A binder for NusB, the transcription antitermination protein of Flexistipes, must cover a largely helical surface on which aromatic rings lie among polar and charged groups. The chemical problem is to shield those rings from water without stranding the groups beside them that need hydrogen bonds. All structures and outcomes described here are computed, not measured.

The target sequence is: MKTKRLLSREYAVQMMYHVSVGDASSDEALHFFWFSHGEDEKFVKDFAEDLFHKAYRNMSYNDELVRKYLKKGWSYDRLGEVEKAVFRVALAELFEGDAPVYAILDDYVSIASSYMDEKSASLVNGILDKIKSEFDIDRDRVQRD

The starting minibinder, of 71 residues, is: SIEEKIEKMLKNISNKAFEIDARPPEKVSKEEVEELKKEIKELRKLLKENGKKYKILIKRLKRLYEALKRY

The binder's first helix runs from target Phe32 and Phe35, past His18 and Tyr17, to Val82 and Tyr115. Its third helix also meets the two target phenylalanines and reaches target Gly22 and Glu28. Each candidate swaps binder residues in the working design, the best found so far.

## Positions 11 and 17

The first candidate has phenylalanine in place of Lys11 and glutamate in place of Ala17, both in the first helix. Lys11 grazes target Ser36 and His37, while Ala17 hydrogen-bonds through its backbone to target Tyr17. The predicted outcome is a loss of binding. No reliable pose emerges, so neither swap can be singled out.

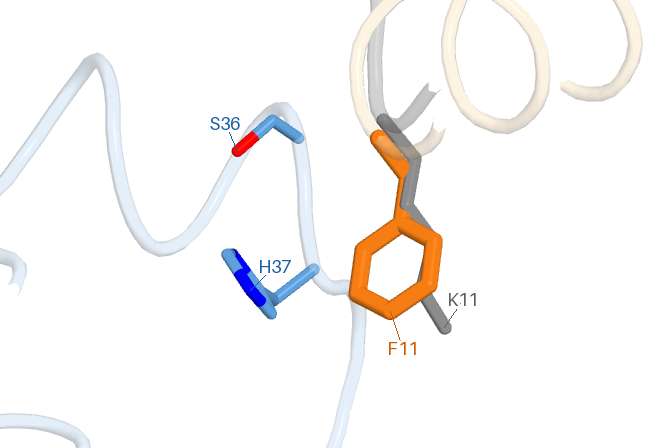
Phenylalanine in place of Lys11 near target Ser36 and His37, with the old side chain gray, the new one orange and target residues blue. In every panel, a dashed line is a polar contact in that particular model; a bond that most other predictions lack is treated as absent in the text.

## Position 7

Next comes arginine in place of Glu7, a first-helix residue lying against target Phe35. In the model, this swap seems to help binding greatly. Arg7 keeps the contact and adds a hydrogen bond to the backbone of target Phe35, against which binder Glu3 now also rests. Arginine can donate to a backbone carbonyl, as glutamate cannot, which probably contributes. The swap is carried forward.

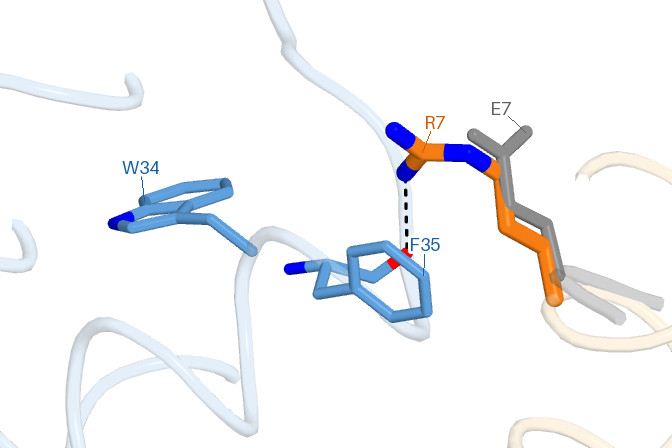
Arginine in place of Glu7, beside target Trp34 and Phe35.

## Position 10

Glutamine in place of Leu10 alters a first-helix residue nestled against target Phe32, Phe35 and Ser36. When evaluated computationally, the swap hurts binding severely. Gln10 retains only target Phe32, and binder Glu3 and Leu57 lose target Phe35, although Arg7 gains target Ser36. A polar amide seems poorly suited to this aromatic patch, and leucine stays.

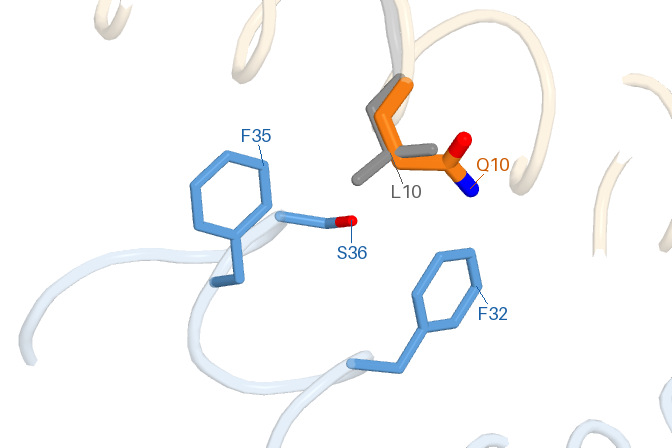
Glutamine in place of Leu10, with target Phe32, Phe35 and Ser36.

## Position 22

Threonine in place of Ala22 enlarges a residue that meets target Val82 and Tyr115 late in the first helix. Predicted binding is impaired. The binder adopts a different pose, in which Thr22 has no lasting target contact. The branched side chain may not fit where a methyl group does, and alanine is kept.

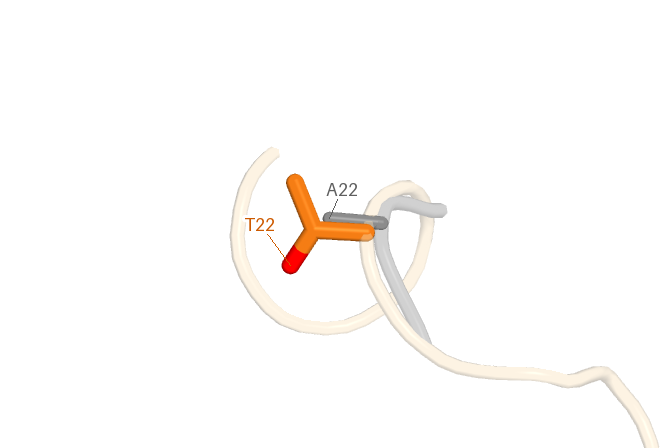
Threonine in place of Ala22, with the old binder laid onto the new pose and no target residue near enough to draw.

## Position 21

Asparagine in place of Asp21 neutralizes a first-helix residue that touches and hydrogen-bonds to target Tyr17. If tested, this candidate is expected to fall behind the working design. Asn21 keeps both interactions, while a hydrogen bond to the backbone of target Gly22 passes from binder Arg63 to Arg60. These contacts do not explain the decline, though a carboxylate may be the stronger acceptor.

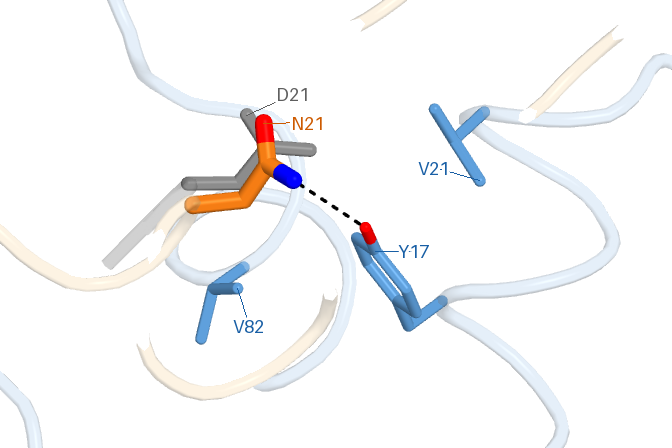
Asparagine in place of Asp21, with target Tyr17, Val21 and Val82.

## Position 56

In the third helix, methionine is put in place of Ile56, which only brushes target Glu28. The computed outcome for binding is essentially no change. Met56 lies more fully against that glutamate, but nonpolar contact with a charged residue presumably offers little. The working design keeps isoleucine.

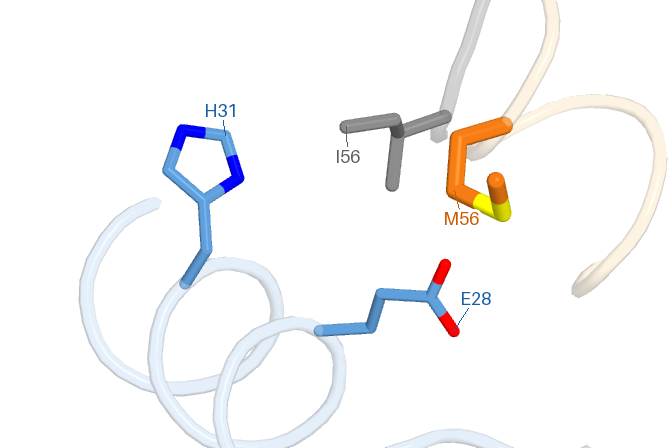
Methionine in place of Ile56, near target Glu28 and His31.

## Positions 7 and 57

This candidate combines glutamate in place of Arg7 with tyrosine in place of Leu57. Arg7 bonds to the backbone of target Phe35, and Leu57, in the third helix, covers target Phe32 and Phe35. The outcome is a large predicted loss of binding. Tyr57 adds target His31, but the backbone hydrogen bond disappears, as does the contact of binder Glu3 with target Phe35. Undoing the earlier arginine gain could account for the loss, leaving the tyrosine's own effect unknown.

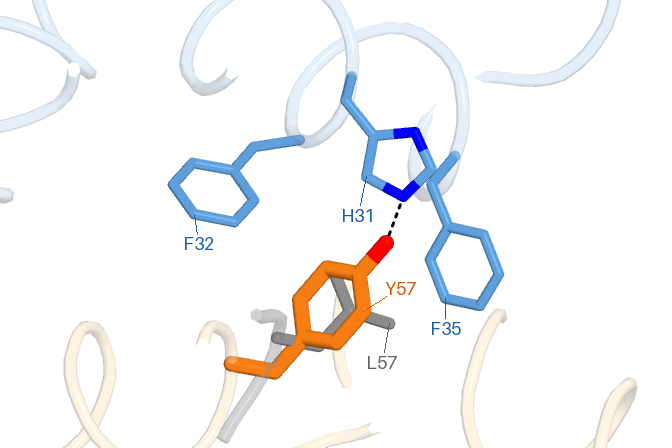
Tyrosine in place of Leu57, with target His31, Phe32 and Phe35.

## Positions 14 and 18

The first helix receives threonine in place of Ser14 and leucine in place of Phe18. Ser14 hydrogen-bonds to target His18, and Phe18 sits among target Val13, Gln14, Tyr17, Val82 and Tyr115. The pair seems to hurt modelled binding badly. Thr14 touches the histidine without the hydrogen bond, and Leu18 no longer reaches target Val13 or Gln14. Either the missing bond or the less complete filling could be responsible.

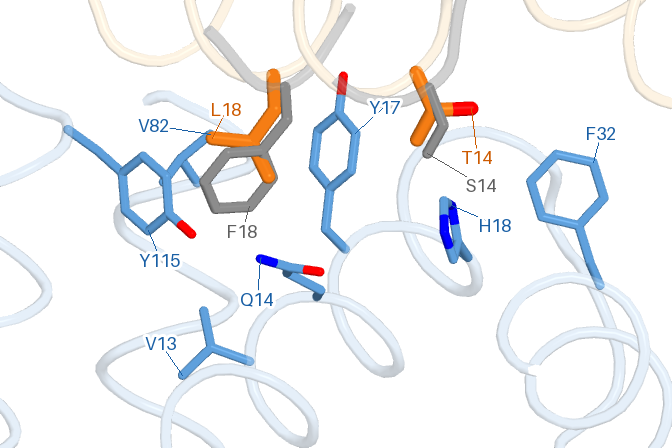
Leucine in place of Phe18 and threonine in place of Ser14, with target Val13, Gln14, Tyr17, His18, Val82 and Tyr115.

## Positions 7 and 11

Methionine in place of Arg7 and leucine in place of Lys11 remove two positive charges, the first at target Phe35 and the second skirting target Ser36 and His37. On evaluation, the swaps greatly weaken predicted binding. The model cannot place the binder with confidence. Methionine cannot supply arginine's hydrogen bond, and both candidates with a hydrophobic residue at position 11 lack a reliable pose, so either swap may contribute.

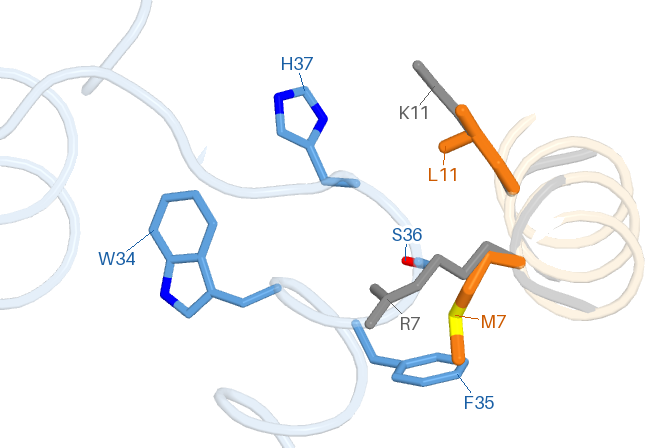
Methionine in place of Arg7 and leucine in place of Lys11, laid onto the earlier design's pose beside target Trp34, Phe35, Ser36 and His37.

## Position 21 again

Tryptophan in place of Asp21 puts a large ring where a small acid hydrogen-bonds to target Tyr17. Computed binding is severely impaired. No dependable pose is found, so a clash can only be inferred. Together with the asparagine result, this suggests a preference for both small size and negative charge.

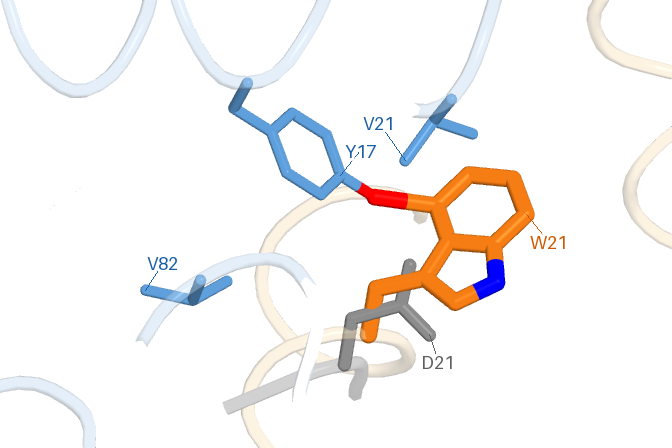
Tryptophan in place of Asp21, with target Tyr17, Val21 and Val82.

## Position 60

Phenylalanine in place of Arg60 changes a third-helix residue that touches target His18 and Phe32 and bonds to the histidine's backbone. This candidate is predicted to come out ahead of the working design. Phe60 gives up the hydrogen bond but keeps both neighbors and adds target Gly22, while binder Leu64 gains target Val21. A flat, nonpolar ring probably suits these aromatic surroundings better than a charge. Phe60 joins Arg7 in the working design.

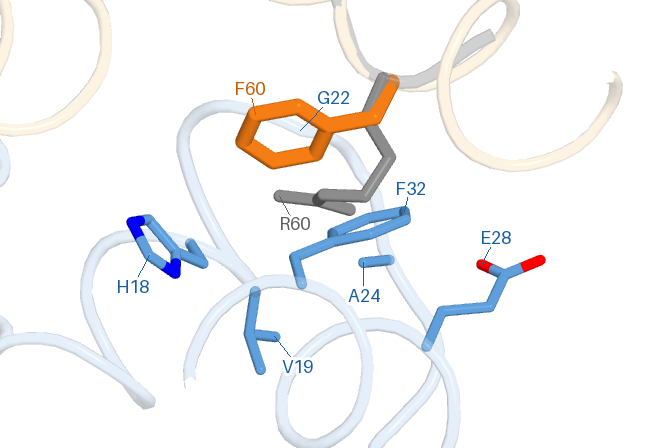
Phenylalanine in place of Arg60, with target His18, Gly22, Ala24 and Phe32.

## Position 70

Near the end of the third helix, glutamine is put in place of Arg70, which has only marginal contact with target Glu81. The outcome is a steep decline in predicted binding. The pose shifts, Gln70 finds no stable partner, and binder Lys59 loses its salt bridge to target Glu28. So slight an original contact hardly explains this, although longer-range attraction may matter. Arginine stays.

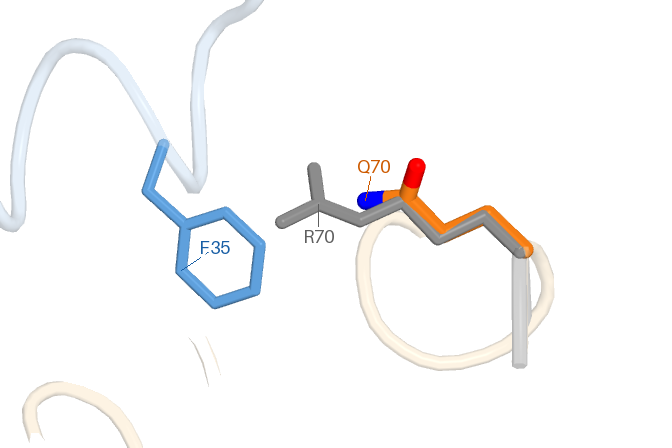
Glutamine in place of Arg70, with the old binder laid onto the new pose and target Phe35 drawn.

## Positions 43 and 54

Alanine in place of Leu43 accompanies phenylalanine in place of Tyr54. Leu43, in the second helix, has no persistent target contact, and Tyr54, in a loop, grazes target Phe35. The modelled outcome is a gain in binding. Phe54 settles against target Phe35 and binder Leu61 reaches target Phe32, while Ala43 remains outside the interface. Closer ring packing is a plausible cause, but so is an internal adjustment around the alanine. Both swaps are kept.

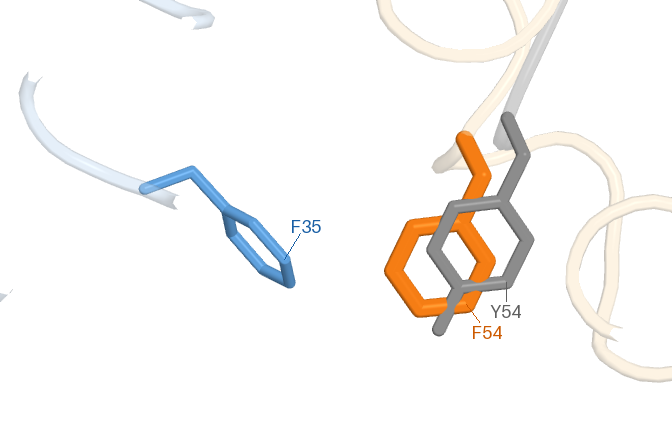
Phenylalanine in place of Tyr54, beside target Phe35.

## Positions 17 and 52

This candidate has glutamine in place of Ala17 and isoleucine in place of Lys52. Ala17 touches target Tyr17 and bonds to it through the binder backbone, whereas the loop residue Lys52 has no regular target partner. The pair seems to help computed binding. Gln17 keeps only the backbone bond, and Ile52 gains no partner. Binder Lys59 loses its salt bridge to target Glu28, and binder Leu61 leaves target Phe32. The contacts do not explain the gain, but both swaps are carried forward.

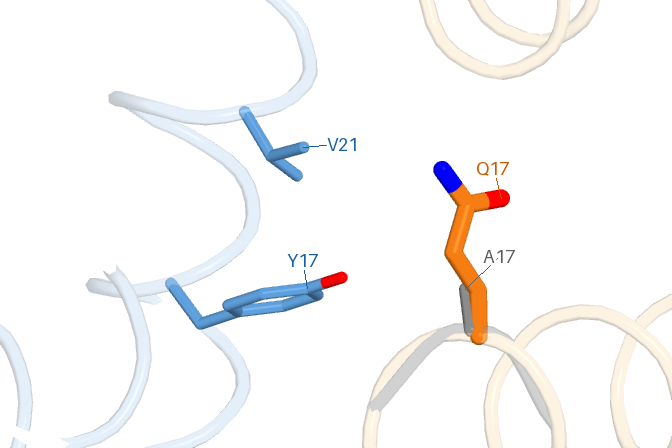
Glutamine in place of Ala17, with target Tyr17 and Val21.

## Positions 67 and 70

Serine in place of Ala67 and leucine in place of Arg70 alter two third-helix residues that now lightly touch target Val21. Evaluated in the model, they hurt binding greatly. Ser67 remains marginal and Leu70 loses contact. Binder Lys11 moves from target His37 to Ser36, while binder Leu10 loses target Ser36 and binder Glu19 loses target Tyr115. The earlier glutamine result points toward the missing arginine, without clearing serine.

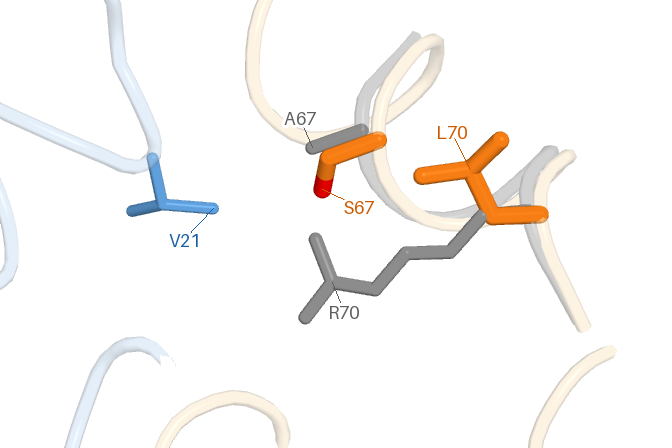
Serine in place of Ala67 and leucine in place of Arg70, near target Val21.

## Positions 22 and 54

Glycine in place of Ala22 removes a methyl group from beside target Val82 and Tyr115, and tyrosine in place of Phe54 restores a hydroxyl to the ring against target Phe35. Predicted binding is preserved. Gly22 only skims the target, and Tyr54 keeps its ring contact. Binder Ser14 gains target His37 as binder Glu19 loses target Tyr115. Unless the swaps offset each other, both are tolerated, which cautions against crediting Phe54 alone for the earlier gain. Neither is adopted.

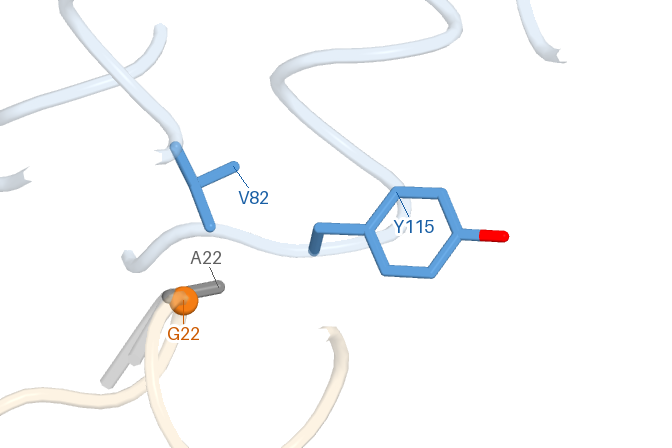
Glycine in place of Ala22, with target Val82 and Tyr115.

## Positions 18 and 24

Serine in place of Phe18 removes the ring lying among target Val13, Gln14, Tyr17, Val82 and Tyr115, and aspartate in place of Pro24 changes a loop residue against target Asp117. This candidate is expected to come out far behind the working design. The pose changes, and neither new residue holds contact with the target. Lost nonpolar burial and repulsion between the aspartates are both plausible causes.

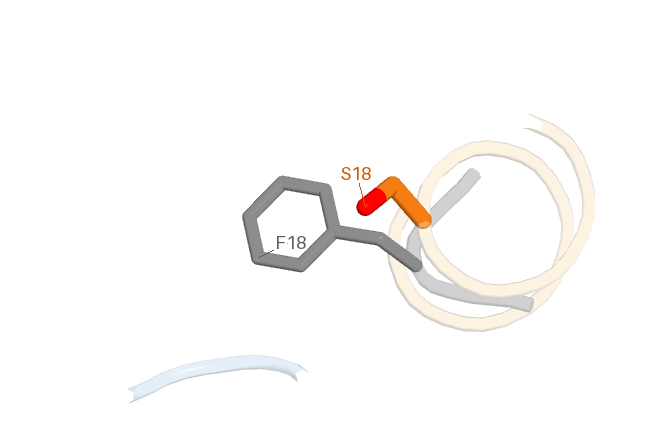
Serine in place of Phe18, with the old binder laid onto the new pose and no target residue near enough to draw.

## The resulting design

The best design carries Arg7, Gln17, Ala43, Ile52, Phe54 and Phe60. It has a confidently modelled interface and is predicted to bind far better than the starting design.

Its sequence is: SIEEKIRKMLKNISNKQFEIDARPPEKVSKEEVEELKKEIKEARKLLKENGIKFKILIKFLKRLYEALKRY

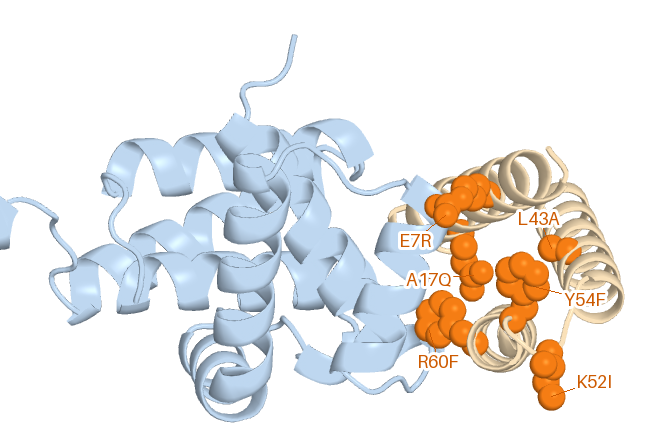
The whole final complex, with the target pale blue, the binder pale orange and side chains that differ from the start as orange spheres.

The predictions favor nonpolar cover for target Phe32 and Phe35, supplied by binder Leu10, Leu57, Phe60 and an aromatic ring at position 54, with Arg7 bonding to the adjacent target backbone. Around target Tyr17, Val82 and Tyr115, they favor a binder with a large ring at position 18, aspartate at 21 and a very small residue at 22. Binder Ser14 hydrogen-bonds to target His18 and binder Arg63 pairs with target Glu28, although these, like Phe18 and Leu57, are never varied alone. Arginine is also favored at binder position 70, despite its slight contact.

The binder changes to avoid are a polar residue at position 10, added bulk at 21 or 22, and loss of the charged side chains at 7, 21 or 70. On the weaker evidence of paired swaps, the predictions also disfavor a hydrophobic residue at 11 and a smaller side chain at 18.